# Single and paired swaps in a nanobody against YukD

The target was YukD, a type VII secretion system (Wss) protein from Paenibacillus, or possibly one domain of it. The site considered here comprised its N-terminal residues, a neighbouring strand and one face of a helix.

Target sequence: MNYTVVTVIAMPSGKEFDLELPSDLPLQQLSPALLASVGDEIPEEAEPALRLSVSEYGLSWSDIDPGLTLQEAGVVDGMFMRVERV

Starting binder, a 126-residue nanobody: EVQLVESGGGLVQAGDSLRLSCTASGRTSSDYDMAWFRQAPGKEREFVSVIRWSGGRTDYADSVRGRFSISADSAKNTVYLQMNSLKPEDTAVYYCAVILIFIRGRGGHPFVVEHWGQGTQVTVSS

Folding the sequences together gives this model.
Amino acid sequence: MNYTVVTVIAMPSGKEFDLELPSDLPLQQLSPALLASVGDEIPEEAEPALRLSVSEYGLSWSDIDPGLTLQEAGVVDGMFMRVERV
Amino acid sequence: EVQLVESGGGLVQAGDSLRLSCTASGRTSSDYDMAWFRQAPGKEREFVSVIRWSGGRTDYADSVRGRFSISADSAKNTVYLQMNSLKPEDTAVYYCAVILIFIRGRGGHPFVVEHWGQGTQVTVSS
């Protein structure tokens, strides 16, 4: 499994977590694990709906399609990702 | 769907060795990082060892470091745990697991497990 190191920010709390995430799986497939990683309850849904956005420097944010992998979205080590349950 | 089958458990005497196997189906072990956990009666499940597919890195709980060795045979989709110098305190149900997310931080080995095996009993008599 290829991994990317990402600082994940749980929204709306703003808590930060340093995670190694699989870079070759669609982000929607990772939804329950992302929520579990940031201390949220494990959802009843197999793939809970998430709003995901990424930032290289933490200043400007772009929403990403959860159907993409991190590799397809161009996310590299050291980037930031905000995760919000919708 | 990934299915994990542990085998190789049994009853042994203190000082003996035992090798556990975990065979994955559905996806190959080369697609996942694999770990062993154990649970003694009345205790919480605890981390034992992990092997990372990328780079072949391994790690161990302090209680087993130097006695246990984790390895993989990707041709057989199998991960092994070689347990040497067994002690009665190693008595537990041993579970293999597929790791999905690694949580970086101090101490411990916090993981998000994607799949658990059914477990294999290891009993070490004094």

Numbering runs sequentially along each chain and follows no antibody scheme. All structures and changes in binding were computed, and none was measured in the laboratory.

## Trial 1: L100T+R104K

The starting design, the first running best, had no reliable pose, so the partners of its CDR3 residues Leu100 and Arg104 were unknown. With L100T+R104K in place, the binder was predicted to underperform the running best. It too lacked a reliable pose, leaving the loss unexplained.

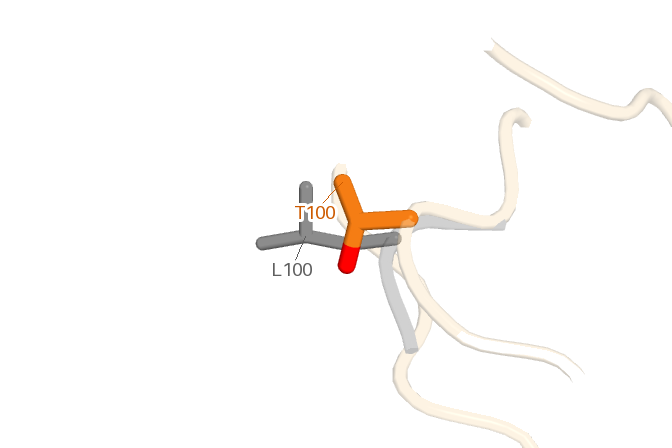
L100T, with the old binder laid onto the new pose, the old side chain gray and the new orange; target residues, blue elsewhere, are too distant to draw. Here and below, any dashes link polar atoms that lie close in one sampled model; the text goes by what most predictions agree on, which may be fewer bonds.

## Trial 2: I99Q+I101Y

The binder's Ile99 and Ile101, also in CDR3 and without assignable contacts, became glutamine and tyrosine. The computed verdict was a loss. Placement remained too uncertain to suggest why.

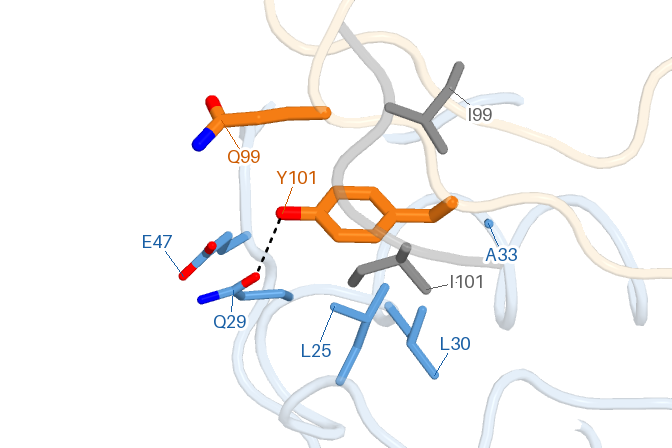
I99Q+I101Y, with the old binder laid onto the new pose, near target Leu25, Gln29, Leu30, Ala33 and Glu47.

## Trial 3: W53G

This swap removed the side chain of the binder's Trp53, a CDR2 residue with no known partner. The prediction was that W53G, if tested, should come out ahead of the running best, and it was carried forward. The binder now adopted a defined pose, although Gly53 made no stable target contact. The bulky indole may have obstructed docking, or glycine may have let the loop settle differently.

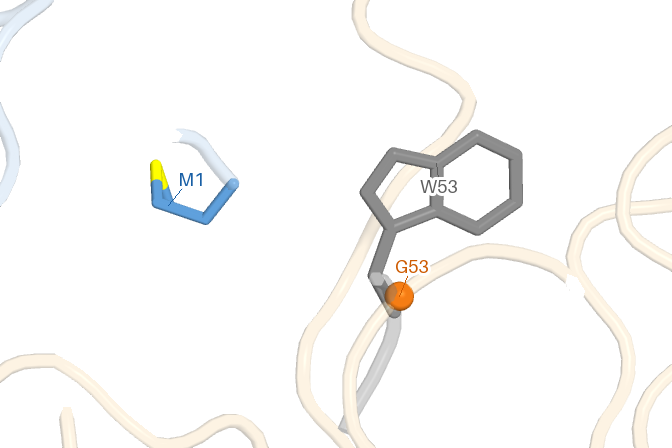
W53G beside target Met1.

## Trial 4: R52K+I101V

In CDR2, the binder's Arg52 formed a salt bridge with target Glu20, while its Ile101 lay against target Leu19, Leu21, Ala33 and Leu34. Our model suggested that R52K+I101V severely hindered recognition of the target. The defined pose was lost. Lysine has less reach than arginine and valine fills less space than isoleucine, so either swap could have been responsible.

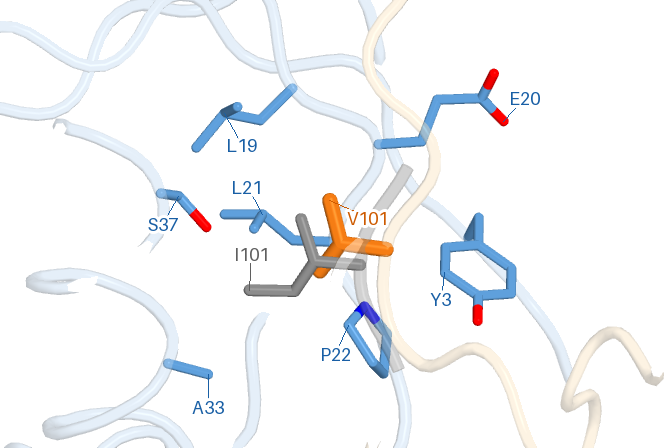
I101V, laid onto the earlier pose, among target residues including Leu19, Leu21 and Ala33.

## Trial 5: D31G+F102Y

The binder's Asp31, in CDR1, shared a backbone hydrogen bond with target Met1. Its Phe102 rested on target Tyr3 and Glu20, pairing backbones with the latter. Predicted affinity following D31G+F102Y increased over the running best, and both swaps were kept.

Both new residues preserved those contacts. Binder Ser54 gained a hydrogen bond to target Asn2, and binder Asp33 traded its bond to Tyr3 for one to the Met1 backbone. A better fit around the target's N-terminus may have helped, but neither swap could be credited alone.

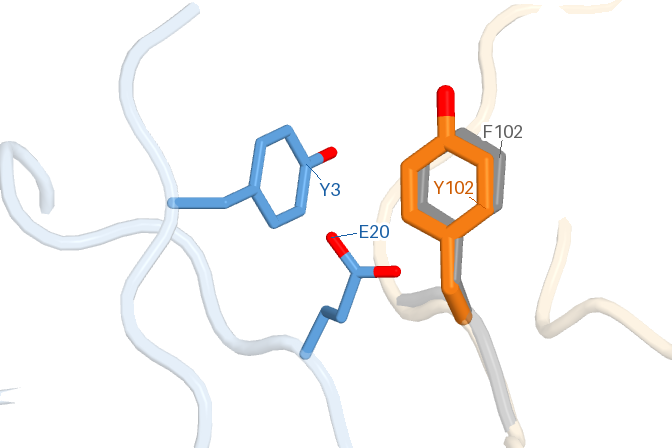
F102Y beside target Tyr3 and Glu20.

## Trial 6: V112N

The binder's Val112, in CDR3, touched Ala33 and Ser37 on the target helix. The model suggested that V112N left affinity lower than before. Asn112 reached only Ala33, and binder Leu100 lost its contact with that residue. A polar amide probably suited this surface less well than a compact nonpolar group.

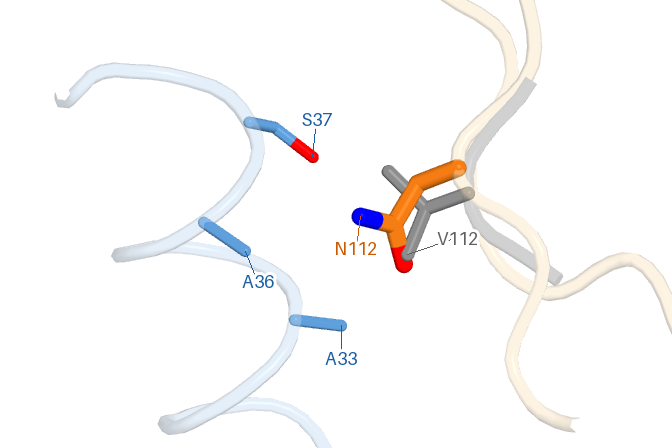
V112N near target Ala33, Ala36 and Ser37.

## Trial 7: I99V

The backbone of binder Ile99 was hydrogen-bonded to target Tyr3. With I99V in place, the binder was predicted to underperform the running best. Val99 only grazed Tyr3, and the bonds from binder Gly31, Asp33 and Ser54 to target Met1 and Asn2 disappeared. Isoleucine may therefore have supported the arrangement of the binding loops.

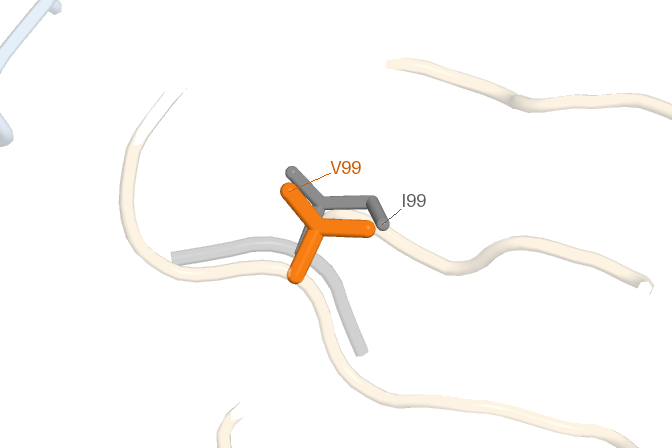
I99V, with no target residue near enough to draw.

## Trial 8: Y102R

The binder's Tyr102 lay against target Tyr3 and Glu20 and shared a backbone hydrogen bond with Glu20. For Y102R, the computed verdict was a large loss. No dependable pose remained, despite the prospect of pairing arginine with a glutamate. Since phenylalanine and tyrosine had made the same contacts, the flat aromatic ring was probably what mattered.

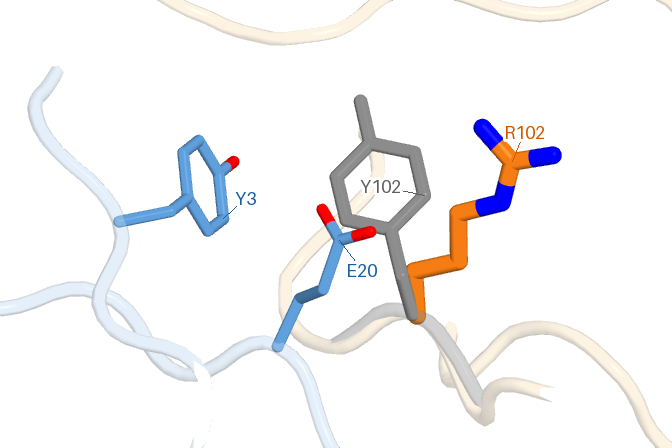
Y102R with target Tyr3 and Glu20.

## Trial 9: G31D+R104L

The binder's Gly31 paired backbones with target Met1. Its Arg104 did so with target Asp18, while touching Val5, Asp18 and Glu20. If tested, G31D+R104L was expected to come out ahead, and it became the running best.

The restored Asp31 kept the Met1 bond, although binder Asp33 lost its own. Leu104 retained the backbone bond and lay along target Asp18, Leu19 and Glu20, and binder Ile103 gained contact with target Ser37. Packing along the strand may have mattered more than positive charge, though the two swaps were not separated.

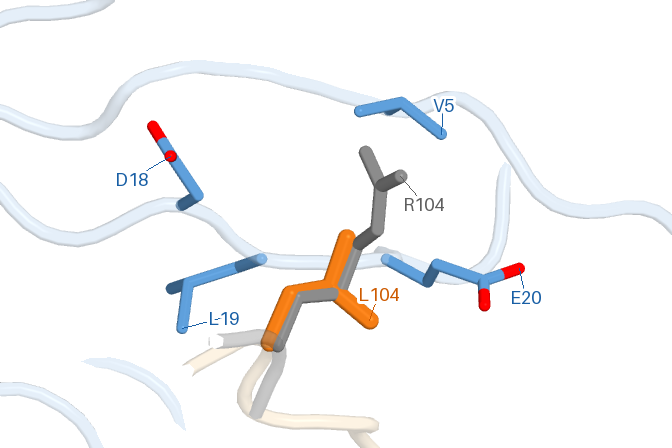
R104L beside target Val5, Asp18, Leu19 and Glu20.

## Trial 10: P110E

The binder's Pro110, in CDR3, had no persistent target contact. Our model suggested that P110E enhanced recognition of the target, and the swap was retained. Glu110 had no steady partner either, so the contacts did not explain the gain. Releasing proline's constraint on the loop was one possibility.

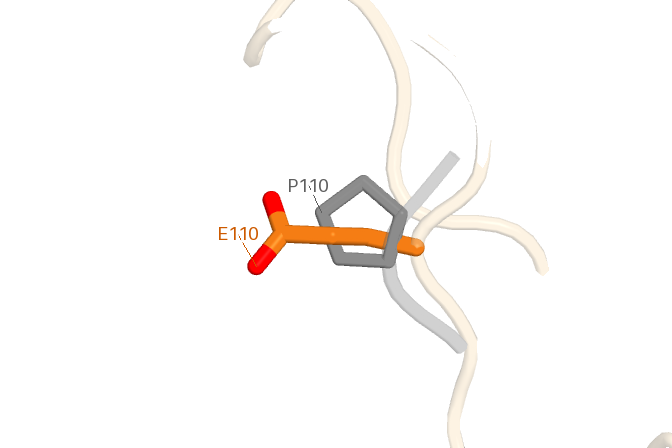
P110E, with no target residue near enough to draw.

## Trial 11: R52K+V112P

Binder Arg52 held the salt bridge to target Glu20, and binder Val112 met target Ala33 and Ser37. Predicted affinity following R52K+V112P fell far below that of the running best.

Lys52 made no stable contact, and Pro112 touched target Ala36 and Ser37. Binder Asp31, Ile99 and Leu100 lost their backbone bonds to target Met1 and Tyr3, and new contacts, including a bond from binder Tyr32 to target Gln29, apparently did not compensate. The broken salt bridge was a plausible cause, but proline could also have distorted CDR3.

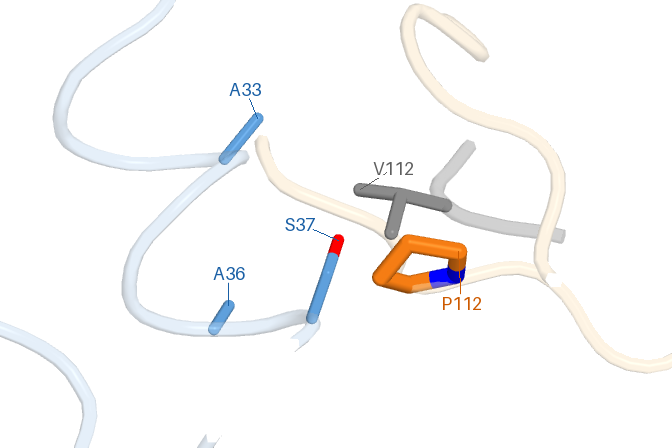
V112P near target Ala33, Ala36 and Ser37.

## Trial 12: L100K+L104K

Binder Leu100 nestled against target Pro22 and Leu30, its backbone bonded to Tyr3, while binder Leu104 lined the strand from Asp18 to Glu20. With L100K+L104K in place, the binder was predicted to fall far short of the running best. It could no longer be placed reliably, perhaps because charged groups were costly to bury where the leucines had packed.

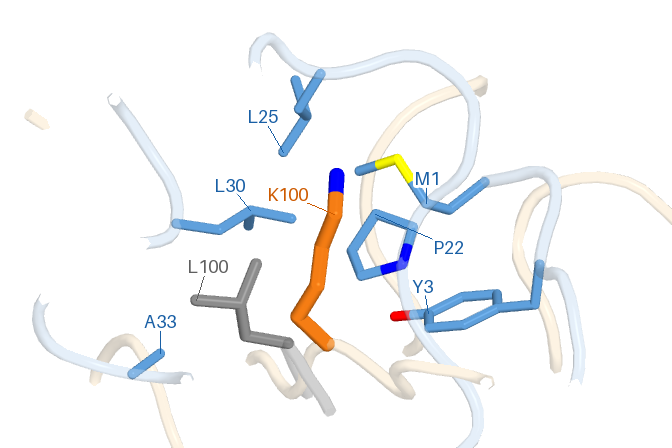
L100K, laid onto the earlier pose, near target residues including Tyr3, Pro22 and Leu30.

## Trial 13: S54W+I99Y

Aromatic residues replaced binder Ser54, hydrogen-bonded to target Asn2, and binder Ile99, whose backbone bonded to target Tyr3. The computed verdict was a heavy loss. Trp54 found no steady partner, Tyr99 scarcely reached Tyr3, and binder Tyr102 and Leu104 lost part of their packing. Binder Asp31 also approached the like-charged target Asp24. Added bulk at either position may have displaced the loops.

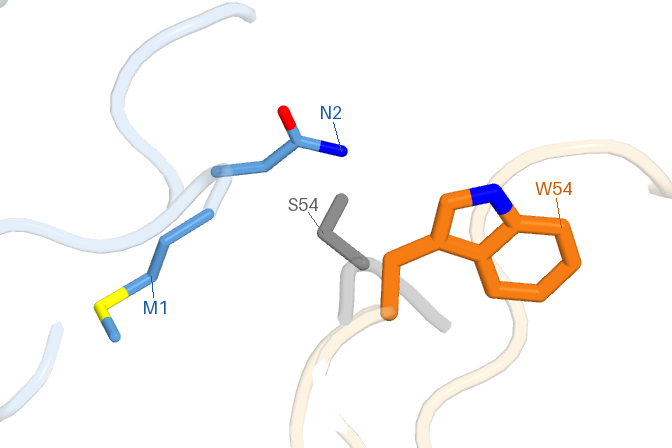
S54W near target Met1 and Asn2.

## Trial 14: L100I+I101L

Binder Leu100 contacted target Tyr3, Pro22 and Leu30, and binder Ile101 sat among target Leu19, Leu21, Ala33 and Leu34. If tested, L100I+I101L was expected to finish far behind the running best.

Ile100 kept the backbone bond to Tyr3 and touched Leu30 and Ala33. Leu101 retained only Leu21 and Ala33, and binder Ile99 lost its Tyr3 bond. Because these residues are isomers, side-chain shape was the likely cause.

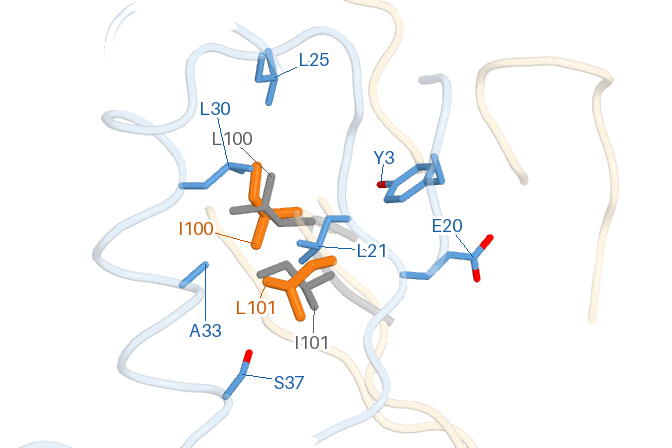
L100I+I101L among target residues including Tyr3, Leu21, Leu30 and Ala33.

## Trial 15: L104A

Binder Leu104 covered target Asp18, Leu19 and Glu20 and paired backbones with Asp18. Our model suggested that L104A greatly hindered recognition of the target. The pose shifted, with Ala104 bonding to the Glu20 backbone instead. Binder Arg57 gained a salt bridge to Glu20, but binder Ile99 and Leu100 lost their bonds to target Tyr3. A larger side chain, whether leucine or the earlier arginine, seemed to hold the backbone pairing in register.

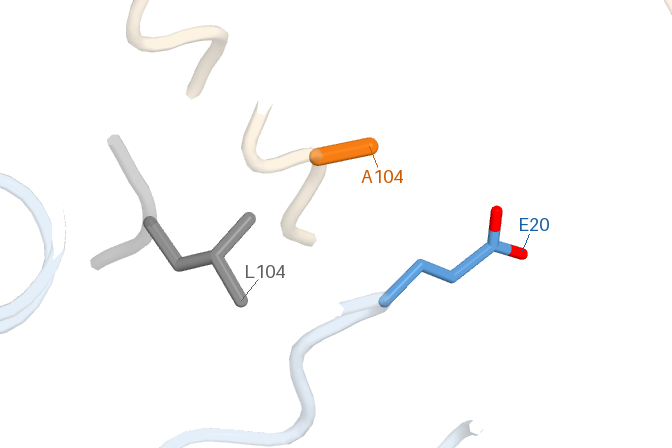
L104A, with the old binder laid onto the new pose, beside target Glu20.

## Trial 16: L100I

Binder Leu100, bonded through its backbone to target Tyr3 and resting on Pro22 and Leu30, was now changed alone. The model suggested that L100I left affinity about where it was, and the running best kept leucine. Ile100 reproduced the same contacts. This pointed to I101L, alone or in combination with L100I, as the source of the loss in trial 14.

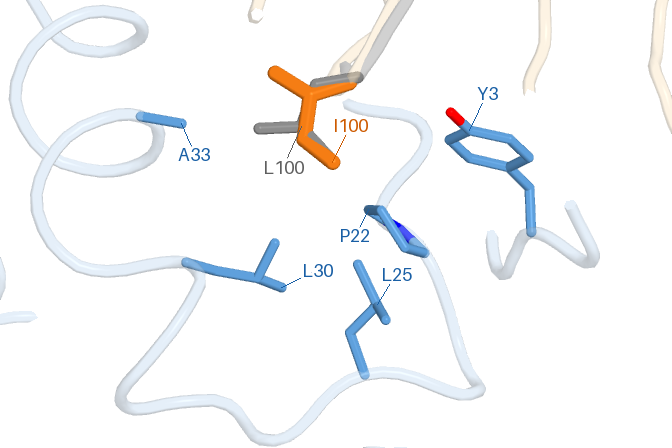
L100I near target Tyr3, Pro22, Leu25, Leu30 and Ala33.

## The final design and the target's preferences

The best design emerged from trial 10 and carried W53G+F102Y+R104L+P110E, position 31 having returned to aspartate. It was predicted to bind far better than the start, with a confidently modelled interface.

Final sequence: EVQLVESGGGLVQAGDSLRLSCTASGRTSSDYDMAWFRQAPGKEREFVSVIRGSGGRTDYADSVRGRFSISADSAKNTVYLQMNSLKPEDTAVYYCAVILIYILGRGGHEFVVEHWGQGTQVTVSS

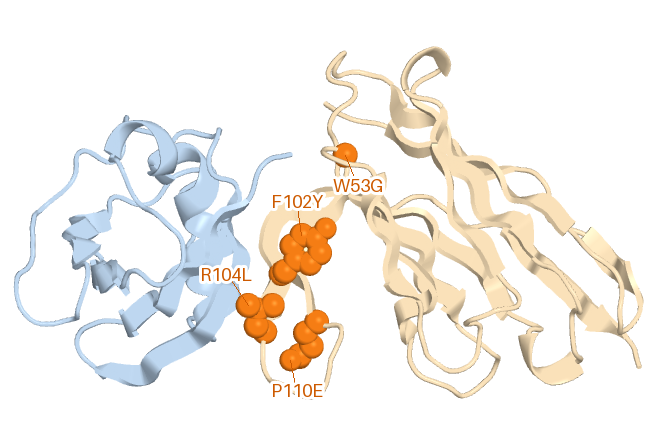
The final complex, with the target pale blue, the binder pale orange and side chains that differ from the start as orange spheres.

The predictions favored an interface carried by binder residues 99 to 104, with Tyr102 and Leu104 pairing backbones with target Glu20 and Asp18. Within that stretch they preferred isoleucine at 99, leucine or isoleucine at 100, isoleucine at 101 in the hydrophobic patch between strand and helix, an aromatic ring at 102 and leucine at 104, while Ile103 rested on target Leu19. Around this core, binder Val112 met the helix, Arg52 paired with target Glu20, and Asp31 and Ser54 bonded to the target's N-terminal residues. Glycine at 53 and glutamate at 110 were favored without steady target contacts.

The predictions disfavored shortening binder residue 99 to valine or 104 to alanine, and placing arginine at 102 or asparagine at 112. Lysine at 52, 100 or 104, large aromatics at 54 or 99, and replacements for Ile101 also appeared best avoided, although that evidence came from paired swaps.